Fitting a nanobody to a charged site on adenylate kinase

A protein surface that mixes arginines, acidic residues and small nonpolar patches poses an awkward problem: a binder must displace water from it without stranding a charge or forcing like charges together. This site on adenylate kinase from Hydrogenobaculum sp. was such a surface. The structures and the effects on binding described here were all computed predictions, and none was measured.

The target sequence: MILVLLGPPGSGKGTQGALLKSELSFEHISTGDMLRAEVSKKSPLGLKAEEYMKQGLLVPDDLIIAMIKNILTEAPHKNYVFDGFPRNVNQAEAFETMLNTMRLQVDKVFYFDLEDDVIIKRLSGRRVCPKCGATYNIYYQKPKNDTLCDNDATPLIQRDDDKEEVIVNRLRVYKEQTFPLIEYYKYKNKLFVVSADGTQEEVFEKLKSML

The starting nanobody: EVQLVESGGGLVQAGGSLRLFCAASGFRVLAYLMAWLRQAPGKRREWVADIARTGGTFYADSVKDRFTISRDNAKNTVSLQMNSLKPEDTAIYFCARLEDYDEDTDPEDEEYYDLWGQGTQVTVSS

Computed backbone of the complex, before any changes:
Amino acid sequence: MILVLLGPPGSGKGTQGALLKSELSFEHISTGDMLRAEVSKKSPLGLKAEEYMKQGLLVPDDLIIAMIKNILTEAPHKNYVFDGFPRNVNQAEAFETMLNTMRLQVDKVFYFDLEDDVIIKRLSGRRVCPKCGATYNIYYQKPKNDTLCDNDATPLIQRDDDKEEVIVNRLRVYKEQTFPLIEYYKYKNKLFVVSADGTQEEVFEKLKSML
Amino acid sequence: EVQLVESGGGLVQAGGSLRLFCAASGFRVLAYLMAWLRQAPGKRREWVADIARTGGTFYADSVKDRFTISRDNAKNTVSLQMNSLKPEDTAIYFCARLEDYDEDTDPEDEEYYDLWGQGTQVTVSS
Repeated sequence: MILVLLGPPGSGKGTQGALLKSELSFEHISTGDMLRAEVSKKSPLGLKAEEYMKQGLLVPDDLIIAMIKNILTEAPHKNYVFDGFPRNVNQAEAFETMLNTMRLQVDKVFYFDLEDDVIIKRLSGRRVCPKCGATYNIYYQKPKNDTLCDNDATPLIQRDDDKEEVIVNRLRVYKEQTFPLIEYYKYKNKLFVVSADGTQEEVFEKLKSML
Repeated sequence: EVQLVESGGGLVQAGGSLRLFCAASGFRVLAYLMAWLRQAPGKRREWVADIARTGGTFYADSVKDRFTISRDNAKNTVSLQMNSLKPEDTAIYFCARLEDYDEDTDPEDEEYYDLWGQGTQVTVSS
């Protein structure tokens, strides 16, 4: 069985992939980890990918597909969950073409849906103590004094990346890039929407009911 | 409360071993990339090792084959077994969390980490 997880940052997508591994013995595949592993072991594909990464360039899709093919070839009977791939329709089409040569397919695609205002609160509410590193959320885990660290009374800061206007823009870009991919899998009757509202365990029970 | 607490540091002779522990609260370590970074006096923080949420482990060249990172999901801890310690390993060791990891994220760059422990001192005497 081959699953794909889609969802914005803060949706808990990665947690669900890790739970599928720990609870249901899925192999959790992330392109970031896969690339690092190939580079670390100095494989032919890893050495080619490393040249792109050193230049700050994206690794070409055909290298990513080749690495995935090697993984699936070694253990074709395992259950897999893909996290962070495919990221666009071109990758999804290449992935499907490669899987068809192995008599495999993407069985289900789970999109973790979370209201924008919840994502914005989770991210923009973050505050950090620059002295001790303690973290807070002004919506969910407030300090005792709204602006000061509980440990040392240092004024809390908000990272630039956590500012609401930055987060709103990141969400918009993510949705623009992901919408065609969602439509691609919906058209293929493989898309399942999972409400990401609730605890990690509640979301995992929803996910399991759809397997 | 969301936090990381390191322990296990101390003074050890060159060639000795230490095991560092990082206890996490308020979140599950399995959902994140968890790392050890270190800061020697007068130097920048440097990445030492990480364990990805997929279970993959990665090491700096300077510690490869001497250090082992591991994760205990049931205890919600990350540990660093440090063998064959050298005076160059003397530093404050920090446990850190990275929430979002993809090919655009560099786990070796400290700027990507969003949660840090206070650090534990490791001193290796010659």

Residues are numbered sequentially along each chain, without an antibody numbering scheme. CDR1, CDR2 and CDR3 are the nanobody's binding loops.

The binder bearing Ala31Leu, in CDR1, was predicted to outperform the starting design by a wide margin. Alanine had touched only target Thr15, whereas leucine also reached Ala18 and Leu19, probably burying more nonpolar surface along that helix. Other contacts rearranged too: binder Tyr32 gained a hydrogen bond to target Gln200, and binder Arg53 lost its salt bridge to target Asp83. The edit was carried forward.

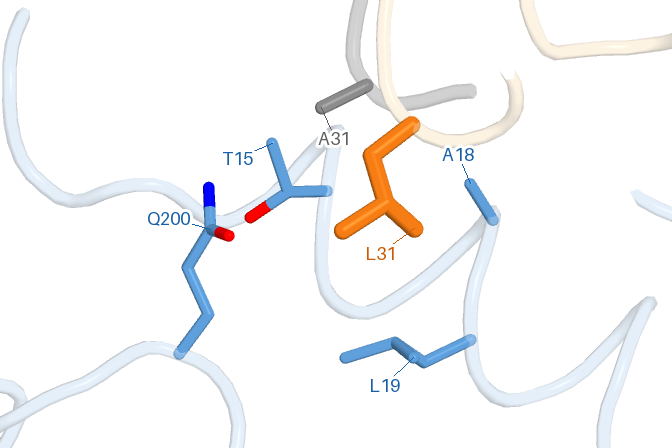
Ala31Leu beside target Thr15, Ala18, Leu19 and Gln200, with the old side chain gray, the new one orange and target residues blue. The close-ups each come from a single predicted structure, whose polar contacts are dashed; only those that persist from model to model count as bonds in the text.

Asp104Glu/Pro107Trp, in CDR3, seemed to leave predicted affinity about where it was. The longer acid lost the salt bridge that Asp104 had made to target Arg87, while tryptophan lay against target Arg36 as proline had. The larger ring found no new partner, and neither edit was kept.

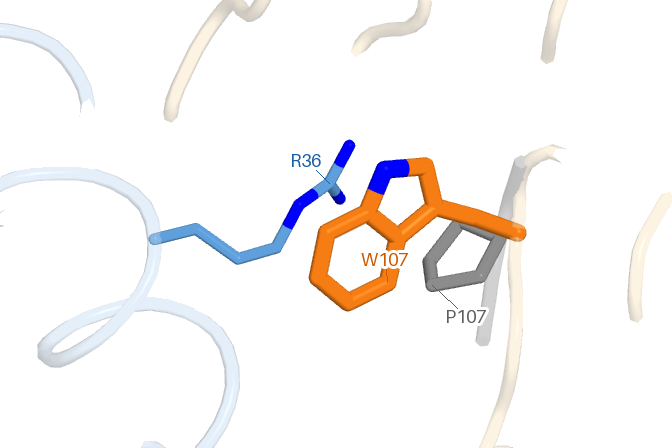
Pro107Trp beside target Arg36.

For Leu30Met/Asp114Ile, the computed verdict was essentially unchanged binding. In CDR1, methionine settled against target Ser22, which leucine had only grazed. In CDR3, isoleucine traded faint contacts with target Arg126 and Thr135 for an equally faint one with Tyr136. Both positions appeared peripheral, and the edits were dropped.

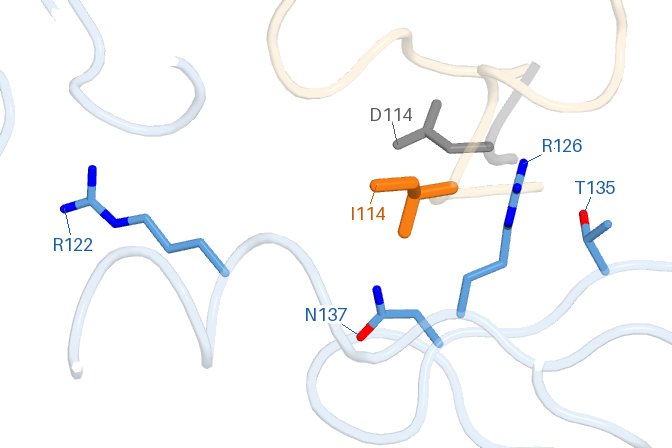
Asp114Ile with target Arg122, Arg126, Thr135 and Asn137.

The variant carrying Arg53Tyr/Tyr101Phe was predicted to underperform the best design so far. In CDR2, Tyr53 kept arginine's contacts with target Ala18 and His28, exchanged Gly14 for Ser30 and hydrogen-bonded to Asp83. In CDR3, Phe101 rested against target Gly32, Asp33 and Arg36 but lacked the hydroxyl for tyrosine's hydrogen bond to Asp33. Losing either that bond or the arginine's charge could have been costly, and both edits were discarded.

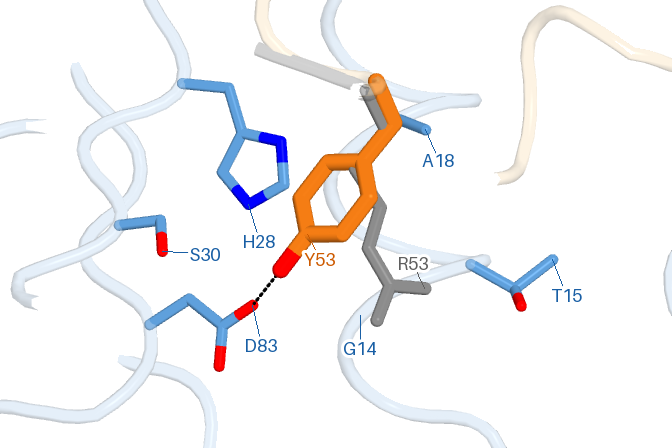
Arg53Tyr among target Gly14, Ala18, His28, Ser30 and Asp83.

Thr54Asp, in CDR2, appeared to leave modelled affinity lower. Threonine had contacted target His28 and hydrogen-bonded to target Asp33, but aspartate merely brushed Lys21, and the whole binder shifted. A likely reason was repulsion, since a carboxylate had replaced a neutral hydrogen-bond donor beside a target acid. Threonine stayed.

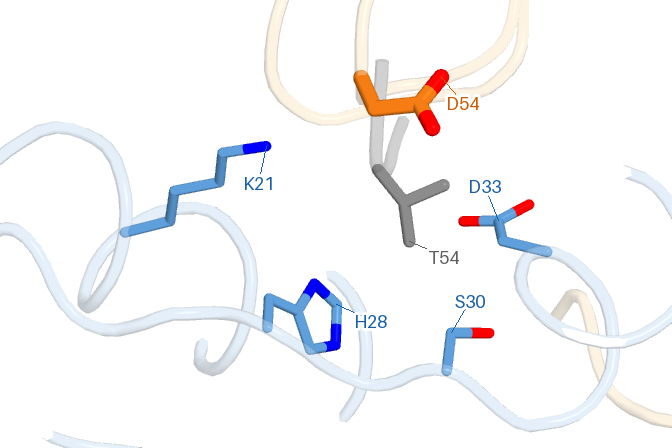
Thr54Asp with target Lys21, His28, Ser30 and Asp33.

The prediction for Leu33Arg/Leu115Tyr came down to improved binding. In CDR1, Leu33 had hardly reached target Arg36, whereas arginine formed a salt bridge with target Asp33, despite lying near the like charge of Arg36. In CDR3, tyrosine turned a glancing contact with target Thr135 into close packing and a hydrogen bond. Binder Glu108 also gained a salt bridge to target Arg36. Either edit could have supplied the benefit, and both joined Leu31 in the best design so far.

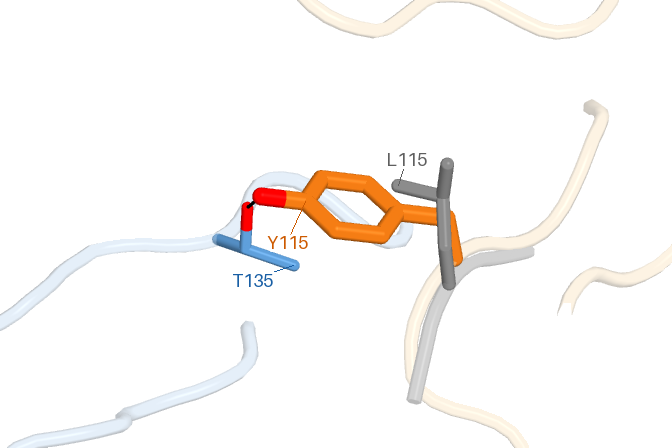
Leu115Tyr beside target Thr135.

The binder bearing Glu103Asp, in CDR3, performed much like this new best in the predictions. Glutamate had lain against target Gly84 and Arg87. Aspartate formed a salt bridge with Arg87 but came close to the negative charge of target Asp83, and binder Asp104 lost its own bridge to Arg87. The gains and losses may have cancelled, and Glu103 was retained.

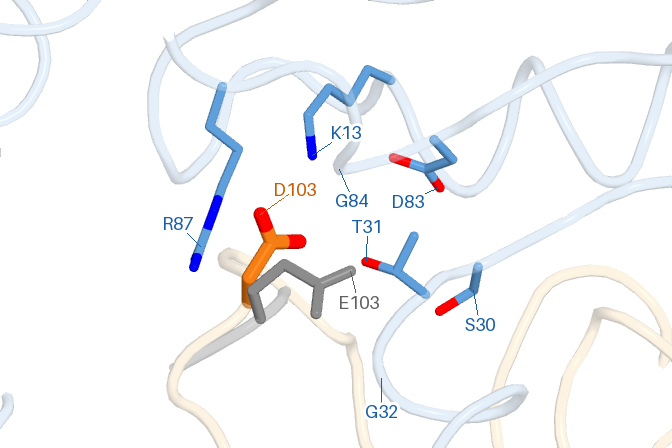
Glu103Asp with target Lys13, Asp83, Gly84 and Arg87.

Thr54Asn seemed to leave expected affinity roughly level and was not adopted. Asparagine gave up the hydrogen bond to target Asp33 but made one to the backbone of target His28, while touching that residue and Lys21. Asparagine and aspartate are nearly the same size, so this result suggested that charge was what had hurt the Thr54Asp variant.

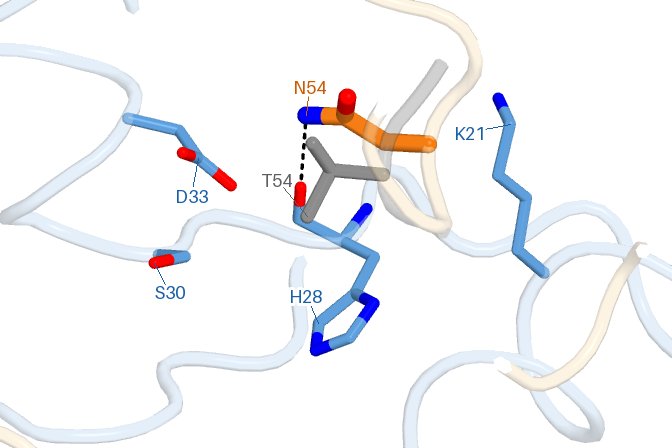
Thr54Asn with target Lys21, His28, Ser30 and Asp33.

For Glu103Gln, the computed result was much poorer binding. Glutamine still touched target Arg87 but no longer Gly84, and the binder moved, pulling its Leu31 off target Thr15 and its Thr54 off target His28 and Asp33. Glutamine preserves glutamate's shape while removing its charge. Since the shorter aspartate had been tolerated, a negative charge near Arg87 seemed to matter more than length.

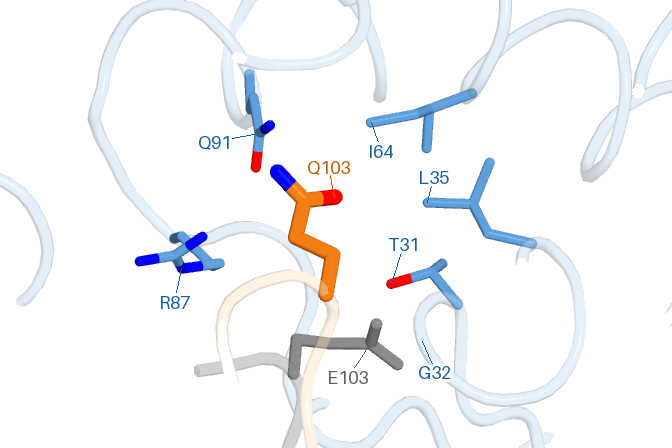
Glu103Gln, with the old binder laid onto the new pose, near target Thr31, Leu35, Arg87 and Gln91.

The variant with Ala52His/Tyr113Phe was predicted to fall far behind the best design so far. In CDR2, alanine had scarcely met target Asp33, whereas histidine hydrogen-bonded to both Asp33 and Arg36. Binder position 113, in CDR3, made only light contacts before and after. The pose changed, however, and binder Arg33 lost its salt bridge while binder Glu103 left target Arg87. Histidine may have crowded an already occupied region, though its effect could not be separated from that of Phe113.

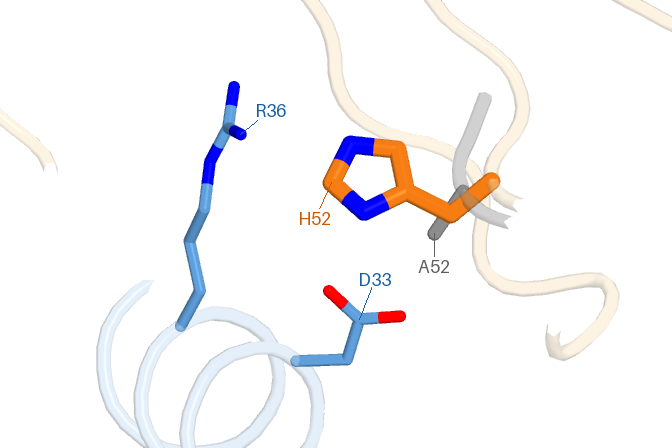
Ala52His beside target Asp33 and Arg36.

Asp100Phe/Tyr115Gln, both in CDR3, appeared to lower predicted affinity. Aspartate had only skimmed target Gly10, while phenylalanine pressed against Gly10, Leu123 and Arg126. Glutamine kept a hydrogen bond to target Thr135 but lost the ring's packing. Removing an acid near a target arginine, or removing that ring, may have outweighed the added contacts, and the pair was set aside.

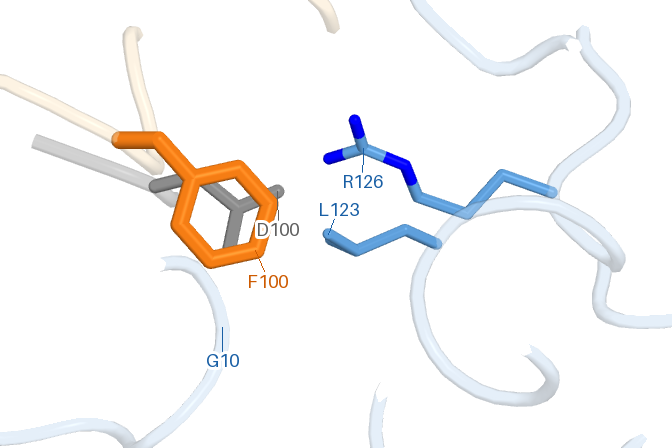
Asp100Phe with target Gly10, Leu123 and Arg126.

The call on Asp100Glu/Tyr115Phe was that modelled binding hardly changed. Glu100 preserved the charge but had no stable partner, and Phe115 still lay against target Thr135 without the hydrogen bond. The tyrosine hydroxyl therefore looked dispensable, although neither edit was carried forward.

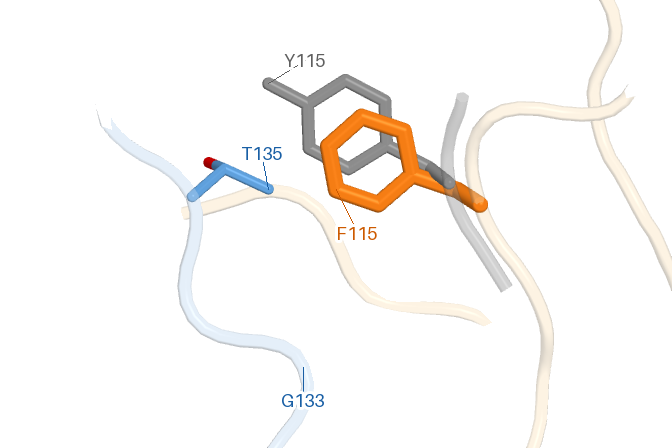
Tyr115Phe beside target Gly133 and Thr135.

The binder bearing Phe58His/Pro107Glu was predicted to do far worse than the best design so far. In CDR2, phenylalanine had covered target Asp33, Arg36 and Ala37, but histidine reached only Arg36. Glu107 lost proline's contact with Arg36 and found no lasting replacement, despite its complementary charge. The binder shifted, and its Asp50 lost a salt bridge to that arginine. Both edits made the surface more polar, so this target helix may have needed nonpolar cover as well as charge pairing.

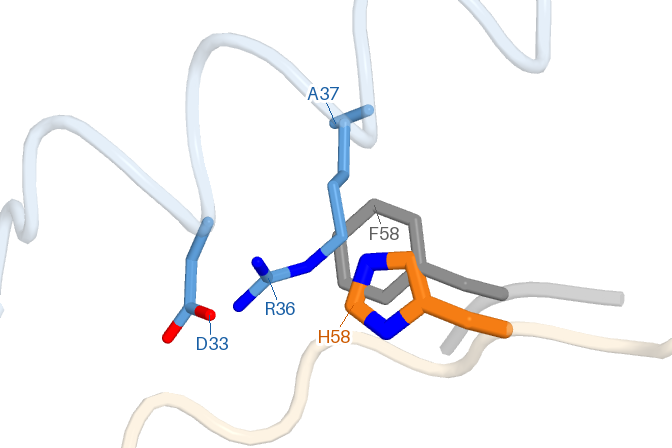
Phe58His with target Asp33, Arg36 and Ala37.

Glu111Asp, in CDR3, seemed to leave computed affinity lower and was dropped. Both residues hydrogen-bonded through their backbone to target Arg159. Elsewhere, binder Tyr115 lost its hydrogen bond to target Thr135, but the Phe115 variant had managed without it, so the contacts did not explain this result.

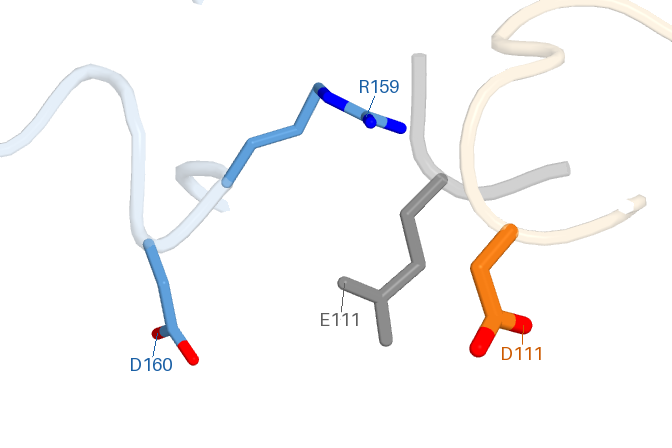
Glu111Asp beside target Arg159 and Asp160.

For Glu103Tyr, the prediction was a large loss of binding. Tyrosine left target Gly84, spread across Thr31, Leu35 and Arg87, and hydrogen-bonded to Gln91. Yet the binder was displaced, and its Glu99 lost a salt bridge to target Arg126. As with glutamine, the missing charge was a plausible cause, and extra local contacts did not compensate.

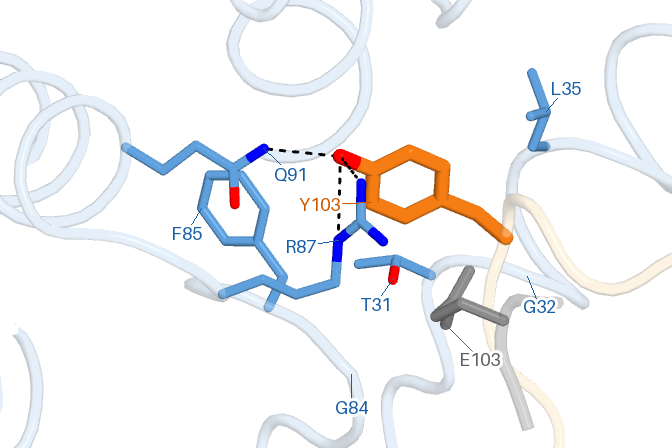
Glu103Tyr among target Thr31, Leu35, Gly84, Arg87 and Gln91.

The variant carrying Glu111Ser/Tyr115Phe was predicted to perform about as well as the best design so far and was not adopted. Serine kept the backbone hydrogen bond to target Arg159, which needs no particular side chain, so an acid at binder position 111 seemed unnecessary. Phe115 only brushed target Thr135 and Gln141 this time, suggesting that even close packing there was not essential.

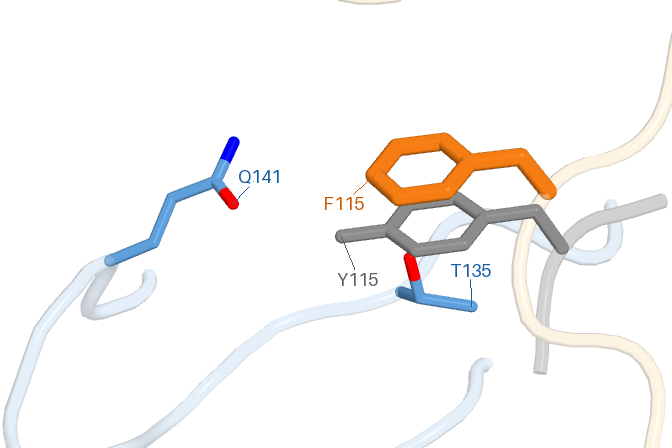
Tyr115Phe with target Thr135 and Gln141.

The best design overall carried Ala31Leu/Leu33Arg/Leu115Tyr. It was predicted to bind far better than the start, with moderate confidence in its modelled interface.

Its sequence: EVQLVESGGGLVQAGGSLRLFCAASGFRVLLYRMAWLRQAPGKRREWVADIARTGGTFYADSVKDRFTISRDNAKNTVSLQMNSLKPEDTAIYFCARLEDYDEDTDPEDEEYYDYWGQGTQVTVSS

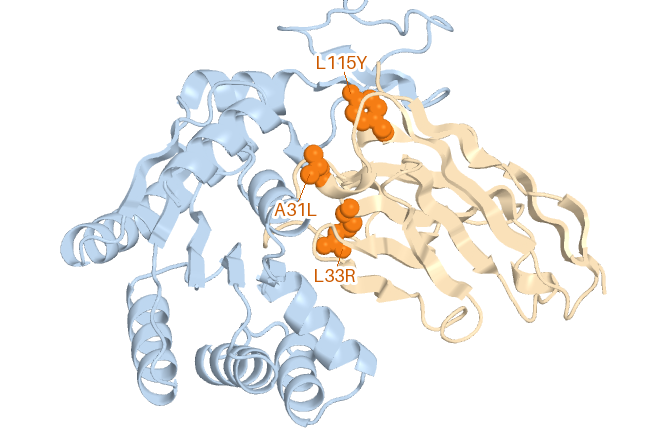
The final complex, with the target pale blue, the binder pale orange and the side chains that differ from the start as orange spheres.

Taken together, the predictions favored a binder with leucine at position 31 against target Thr15, Ala18 and Leu19, and an acid of either length at 103 near target Arg87. They favored a small, neutral hydrogen-bonding residue at 54, beside target His28 and Asp33. Binder Arg33 and Tyr115 were favored as a pair, facing target Asp33 and Thr135 respectively, and phenylalanine was tolerated at 115. Less certainly, because the evidence came from paired edits, the predictions supported keeping the binder's position 52 small and its positions 58 and 107 nonpolar around target Arg36. They disfavored aspartate at 54 or 111, a neutral residue at 103, and new local contacts that came at the price of moving the whole binder.